Interviewer: A tyrosine on a helix marks the site this nanobody faces on its target, a YafQ family toxin from a Bifidobacterium type II toxin-antitoxin system.

The target is: MYELSFSKEFLRDAKKLKKKHYDMGKLYEVFHVLERGDAETLRRKYRDHQLKGDLKAYRELHVEADWLLIYRVEENILLITLMRTGSHDQLLR

The starting nanobody is: QVQLQESGGGLVQPGGSLRLSCAASGSDISKYSVGWYRQPPGKQREWVATIYREGFIAYADSVKGRFAISRDNAKNTVYLQMNDLKPEDTAVYYCNARLRREDSWGQGTQVTVSS

Backbone model:
Amino acid sequence: MYELSFSKEFLRDAKKLKKKHYDMGKLYEVFHVLERGDAETLRRKYRDHQLKGDLKAYRELHVEADWLLIYRVEENILLITLMRTGSHDQLLR
Amino acid sequence: QVQLQESGGGLVQPGGSLRLSCAASGSDISKYSVGWYRQPPGKQREWVATIYREGFIAYADSVKGRFAISRDNAKNTVYLQMNDLKPEDTAVYYCNARLRREDSWGQGTQVTVSS
Repeated sequence: MYELSFSKEFLRDAKKLKKKHYDMGKLYEVFHVLERGDAETLRRKYRDHQLKGDLKAYRELHVEADWLLIYRVEENILLITLMRTGSHDQLLR
Repeated sequence: QVQLQESGGGLVQPGGSLRLSCAASGSDISKYSVGWYRQPPGKQREWVATIYREGFIAYADSVKGRFAISRDNAKNTVYLQMNDLKPEDTAVYYCNARLRREDSWGQGTQVTVSS
């Protein structure tokens, strides 16, 4: 199973979503899928994919249609770092 | 290796409260993400709440607003405060500590909510 770690930026993003009354339970479900390393569920349900270009060290999934989660995997130490979360427009800024 | 011991379970009436403790030894609990899980009679173990190493806290929808997870680093202990208990909360409650490849479980404590 993977350990989750949280960037300072992710913690700020999550606080903003909570204040906007997002259904945080949906995000917590994703945490468990990441922790299990369930690649099939990530691909099928959350449309998980590697980002391209300068961001290819990162992966992106969809908690919901316009609710993104950006993360990095360090497979050799079984560590997933959650980097950012929020709407597409918020994360493009 | 961290070792975990749950305590604080028991028999309680609906609407009552209990505080579960997960006492750690052999390592500093603050290095770990610590979760509470429960196994109701005849059912699969299910997630209840997690306090992550960075202090982020997550709850299952079924316990949100009724349960509170906390950590006391000085006592090397994680707590689960359970309020407004319901018969469906009846289960063996387990704590789990995770760090990298380390995945440690306690032996469990029984919580029974009955009239």

Designer: That tyrosine is target Y28, numbering each chain sequentially rather than by an antibody scheme. All structures and binding effects here are computed estimates, untested by experiment.

Interviewer: The first step is E54V with A58G, in CDR2. Binder E54 touches target S5 and F6, hydrogen-bonding to S5 and the F6 backbone, while A58 rests on Y28. Where does the variant stand against the parent, the best design so far?

Designer: Far behind in predicted binding, with no reliable pose. Valine cannot make those side-chain hydrogen bonds and glycine lacks alanine's methyl, so either could be responsible.

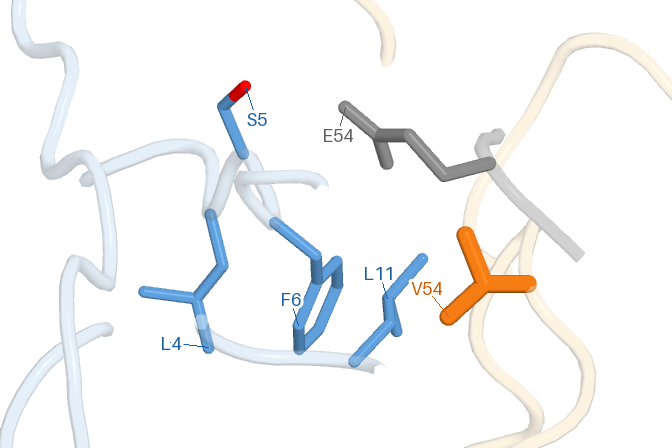
E54V beside target S5 and F6, with the old side chain gray, the new one orange and target residues blue. Each close-up shows one of several predicted models, with close polar atoms joined by dashes; the description keeps to bonds found in a majority of the models.

Interviewer: Binder F56 nestles among target F6, L11, Y28 and F31, while D103 has no lasting contact. Would F56H with D103F make binding worse or better?

Designer: Much worse, as modelled, and the placement becomes uncertain. Histidine may be too polar for that hydrophobic patch, though D103F could contribute.

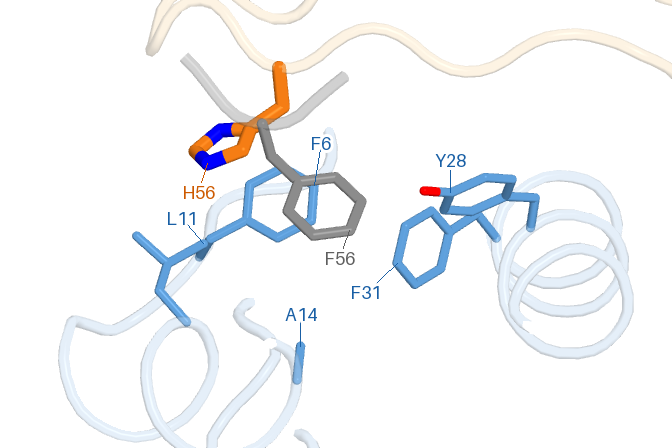
F56H among target F6, L11, Y28 and F31.

Interviewer: Next, Y52W with D103T. Binder Y52 lies against target L4, F6 and F31 and hydrogen-bonds to E35. Is this variant worse at binding?

Designer: No, it's predicted to be better, and becomes the parent. W52 keeps the E35 bond and contacts target F31, H32 and E35. The pose shifts: binder K64 gains a salt bridge to target E29, while binder R53 loses its bridge to E3 and E54 leaves S5. The broader ring plausibly suits the helix, but its effect isn't separated from that of T103, which stays off the target.

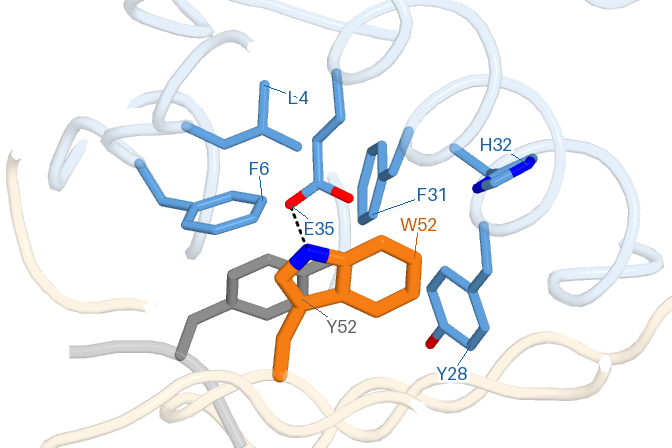
Y52W beside target F31, H32 and E35.

Interviewer: Binder I57 only grazes target Y28. Tighter or looser after I57P?

Designer: Tighter, by prediction, so it carries forward. P57 sits against Y28. Its ring probably offers the tyrosine a compact nonpolar surface while restraining the binder's backbone.

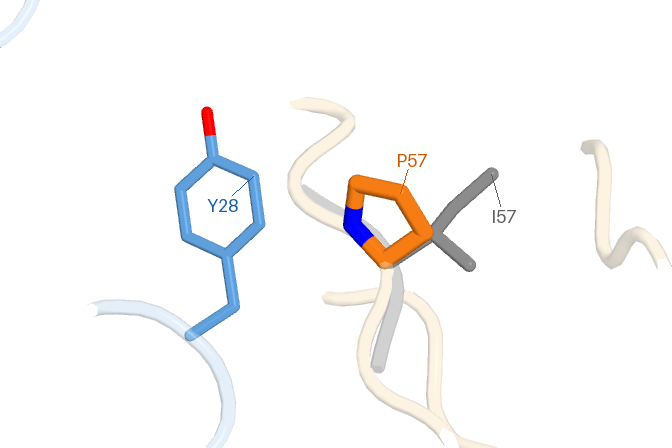
I57P next to target Y28.

Interviewer: The binder's own D28 and K31, in CDR1, make no consistent contact. Does D28P with K31D impair binding?

Designer: No, predicted binding is left intact, and the parent stays. The new residues also lie clear of the target, which likely explains it.

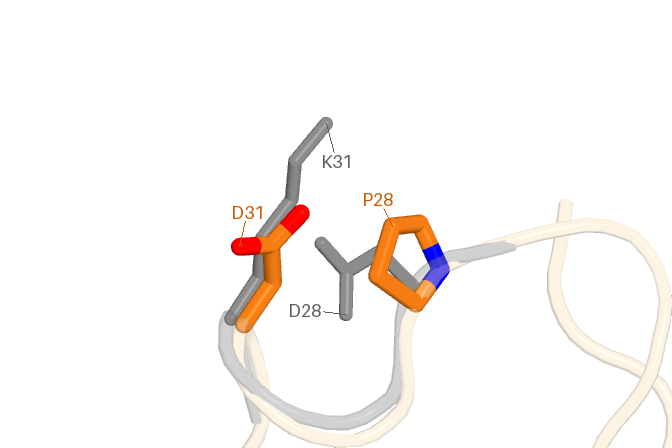
D28P and K31D, with no target residue near enough to draw.

Interviewer: In CDR3, the backbone of R100 hydrogen-bonds to target E3, and R101 has no regular partner. True or false: R100N with R101G binds less tightly than the parent.

Designer: False; computed binding is roughly equal, and neither is kept. N100 retains the bond and G101 brushes E3. A backbone bond presumably has little need of arginine's side chain.

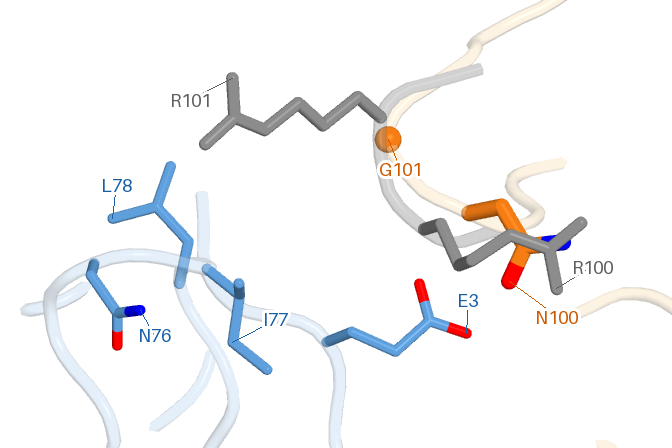
R100N and R101G near target E3 and L78.

Interviewer: F56Y adds a hydroxyl to the ring lying on target F6, L11, Y28 and F31, and comes with R101L. Where does that stand?

Designer: Level with the parent in the predictions, so it isn't adopted. Y56 meets the same residues, and L101 skims target L78. Keeping a six-membered aromatic ring seems to preserve the fit.

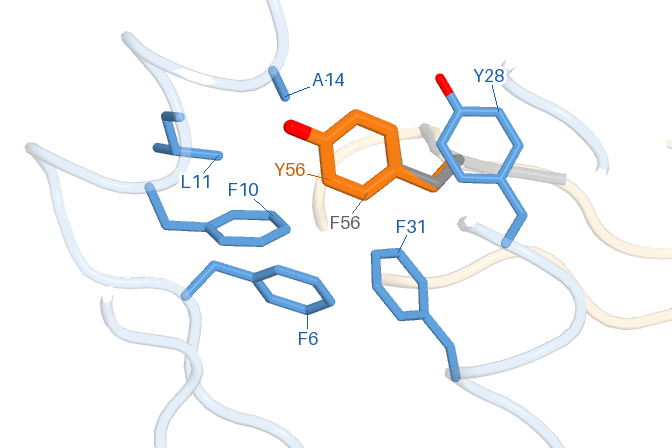
F56Y among target F6, L11, Y28 and F31.

Interviewer: Binder A58 rests on target Y28. Would A58S make binding worse or better?

Designer: Far worse, by prediction, with no dependable pose to inspect. Serine adds only a hydroxyl, so I infer a snug, nonpolar contact where that group lacks room or a hydrogen-bond partner.

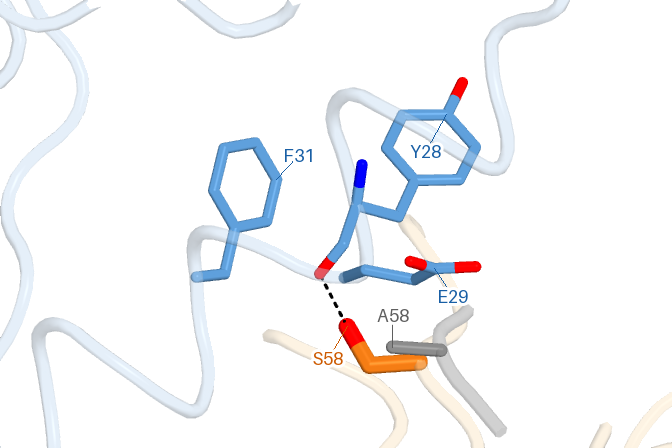
A58S beside target Y28, E29 and F31.

Interviewer: P57T removes the proline lying on target Y28, and R101G accompanies it. Is this variant worse at binding?

Designer: Yes, it's predicted to be worse. T57 hardly reaches Y28, and G101 just brushes target E3. Since R101G appears harmless alongside R100N, losing the proline is the likelier cause.

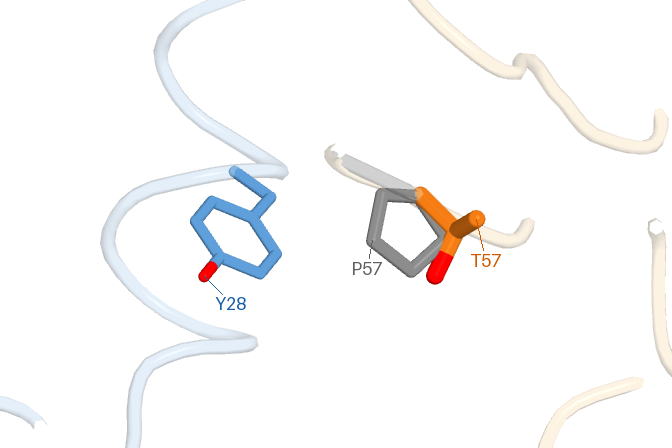
P57T next to target Y28.

Interviewer: Binder E54 now leans on target F6, and L99 grazes E3. Tighter or looser after E54M with L99N?

Designer: Much looser, as computed. Yet M54 touches target F6 and L11, N99 still grazes E3, and binder R100 gains a salt bridge to E3. These contacts don't explain the loss, and neither replacement can be singled out.

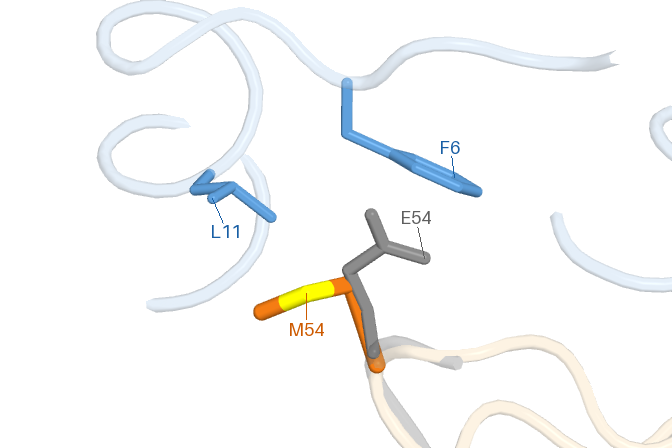
E54M beside target F6 and L11.

Interviewer: Does E54I alone, at that same contact with target F6, impair binding?

Designer: Yes, predicted binding is severely impaired. I54 still touches F6, so the contacts again give no explanation. With valine, methionine and isoleucine all appearing in much weaker predictions, glutamate's charge or polarity may matter here.

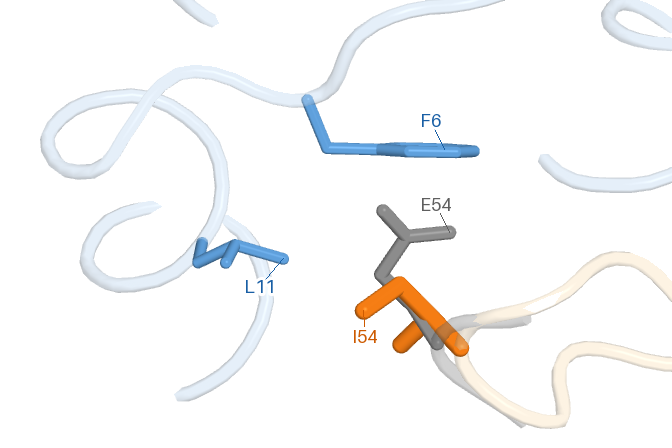
E54I beside target F6 and L11.

Interviewer: Binder P57 and A58 both press on target Y28. True or false: P57L with A58G binds less tightly.

Designer: True, far less tightly in the model. Both new residues scarcely meet Y28, binder W52 leaves target H32, and binder K64 loses its bridge to target E29. Losing the close fit at Y28 may loosen the hold along the helix.

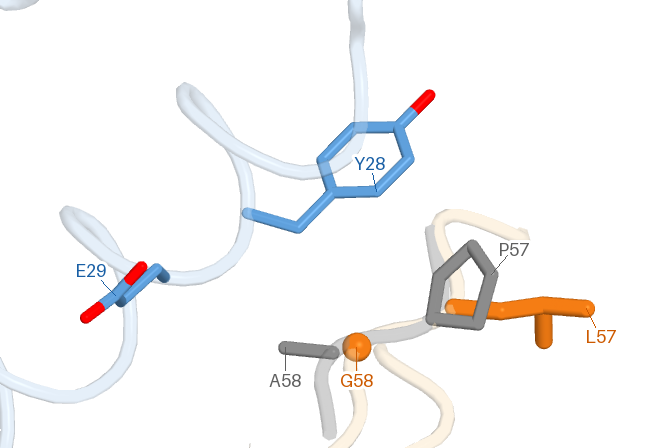
P57L and A58G near target Y28 and E29.

Interviewer: Now S33K with F56V. Binder S33 lightly touches target E35, and F56 covers the patch around F6 and F31. Where does this variant stand?

Designer: Far behind the parent in predicted binding, without a convincing pose. Valine is probably too short to span the patch, and lysine might crowd the interface despite complementing E35's charge.

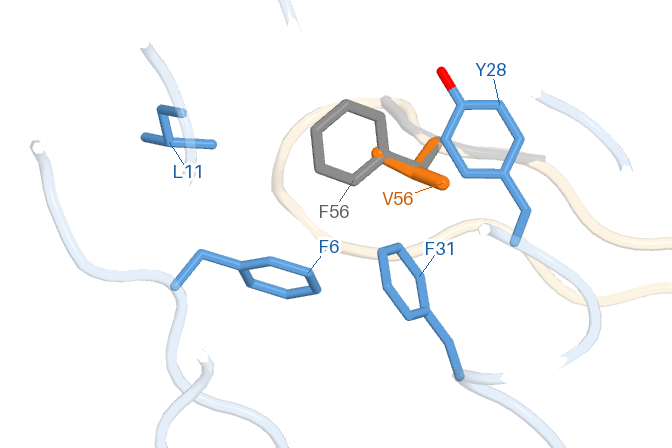
F56V laid onto the parent's pose, among target F6, L11, Y28 and F31.

Interviewer: Binder F56 and A58 share target Y28 as a neighbor. Would F56Y with A58K make binding worse or better?

Designer: Much worse is the prediction, and no trustworthy arrangement emerges. F56Y is tolerated alongside R101L, so suspicion falls on A58K, which puts a long, charged chain where a methyl fits.

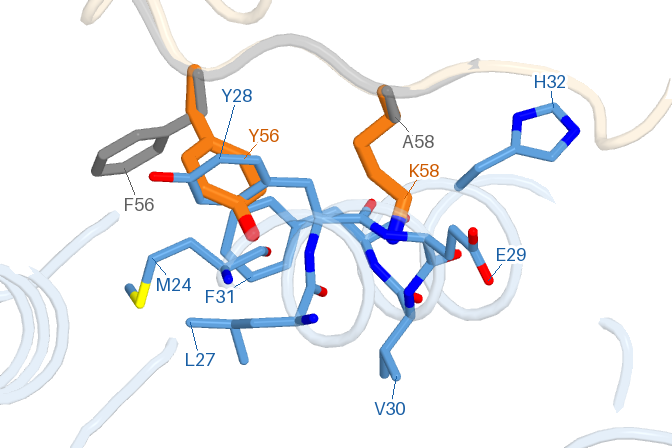
F56Y and A58K laid onto the parent's pose, near target Y28, E29, F31 and H32.

Interviewer: Binder R98 touches target M1 and forms a salt bridge with E35, while F56 occupies its hydrophobic patch. Is F56I with R98N worse at binding?

Designer: Yes, far worse as modelled, with the pose unresolved. Isoleucine lacks the flat ring and asparagine lacks the charge, so either loss could matter.

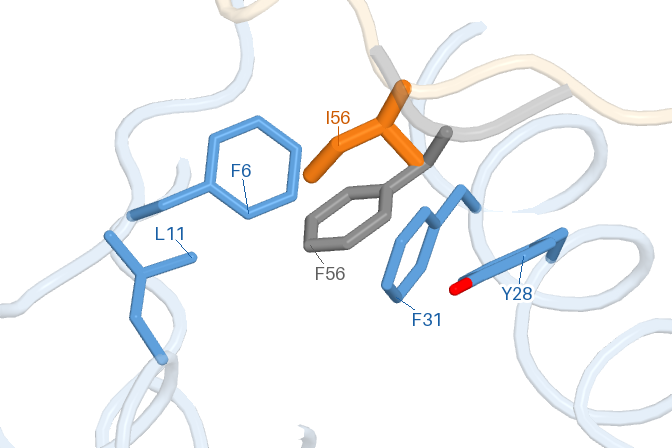
F56I among target F6, L11, Y28 and F31.

Interviewer: Binder S33 only just reaches target E35. Tighter or looser after S33V?

Designer: Predicted tighter, and this becomes the parent. V33 touches E35 just as lightly, so contacts don't account for the gain. Valine favors strand conformations and might steady the binder's surface, but that is conjecture.

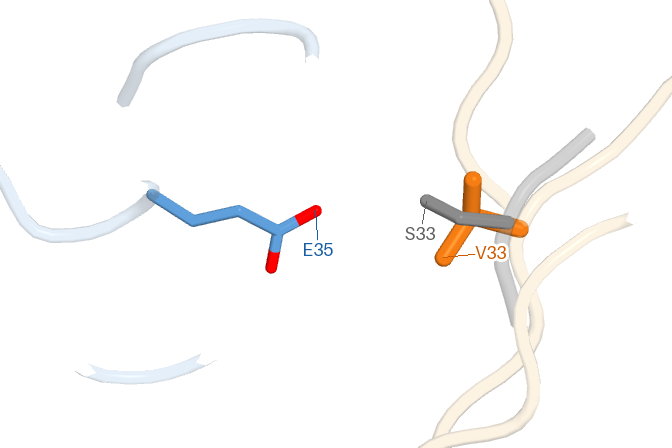
S33V next to target E35.

Interviewer: In this parent, R100 merely skims target E3. Does R100N impair binding?

Designer: No, expected binding is intact, and the parent stays. N100 makes a backbone hydrogen bond to E3 without evident benefit, again suggesting that arginine is dispensable here.

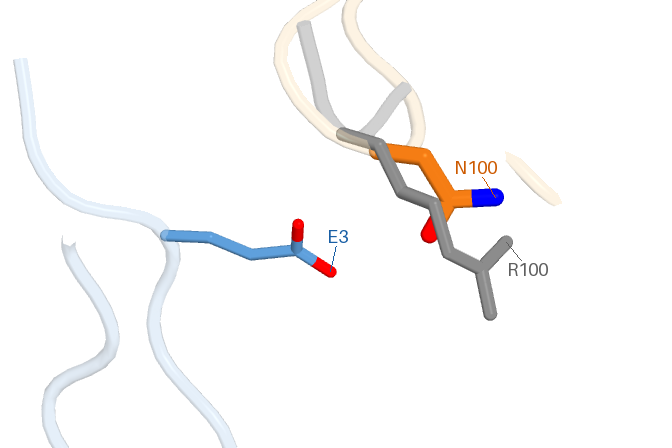
R100N next to target E3.

Interviewer: Binder D28 and K31 still have no lasting target contact. True or false: D28P with K31D weakens this parent's binding.

Designer: False; predicted binding is about equal, and they aren't carried forward. Both positions remain away from the target, presumably too far to matter.

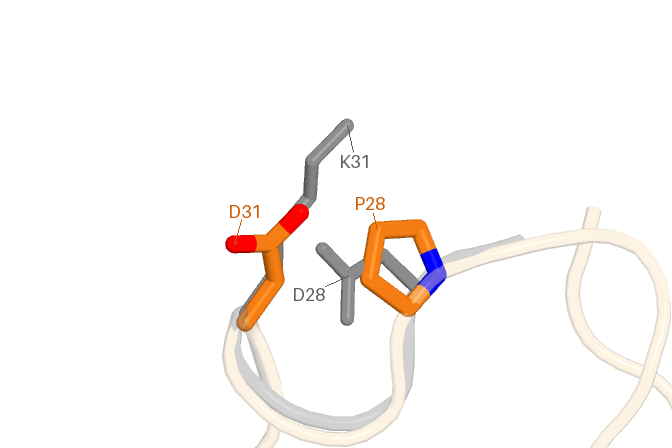
D28P and K31D, with no target residue within drawing range.

Interviewer: Which design is best overall?

Designer: The one carrying S33V, Y52W, I57P and D103T. It is predicted to bind far better than the start, with a confidently modelled interface.

Its sequence is: QVQLQESGGGLVQPGGSLRLSCAASGSDISKYVVGWYRQPPGKQREWVATIWREGFPAYADSVKGRFAISRDNAKNTVYLQMNDLKPEDTAVYYCNARLRRETSWGQGTQVTVSS

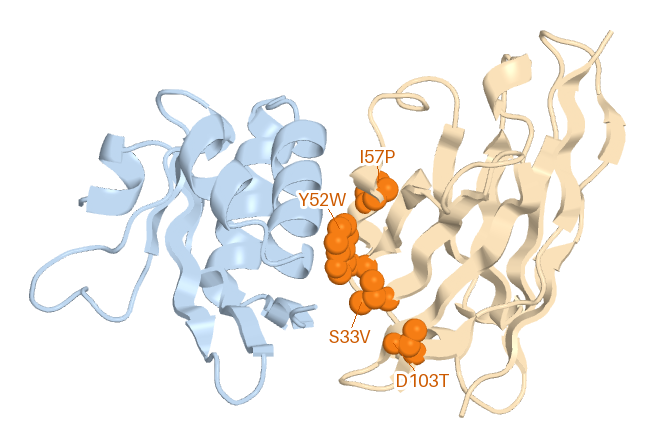
The final complex, with the target pale blue, the binder pale orange and side chains changed from the start as orange spheres.

Interviewer: What does this target want from a binder?

Designer: The predictions favor a CDR2 that fits closely against the target's aromatic residues. That means tryptophan at 52, which in the final model spans target L4, F6, F31 and H32 and hydrogen-bonds to E35, and phenylalanine or tyrosine at 56, against F6, L11, Y28 and F31. Proline at 57 and alanine at 58 suit target Y28. Glutamate at 54 and valine at 33 are also favored, for less certain reasons.

Around that core, binder W47 meets target H32, and binder K64 and R98 pair with target E29 and E35, though no step isolates their value. Binder positions 28, 31, 100 and 101 appear permissive. The predictions argue against aliphatic side chains at 54, giving up the proline at 57, or swapping alanine at 58 even for serine. On the less direct evidence of paired replacements, they also disfavor histidine, valine or isoleucine at 56.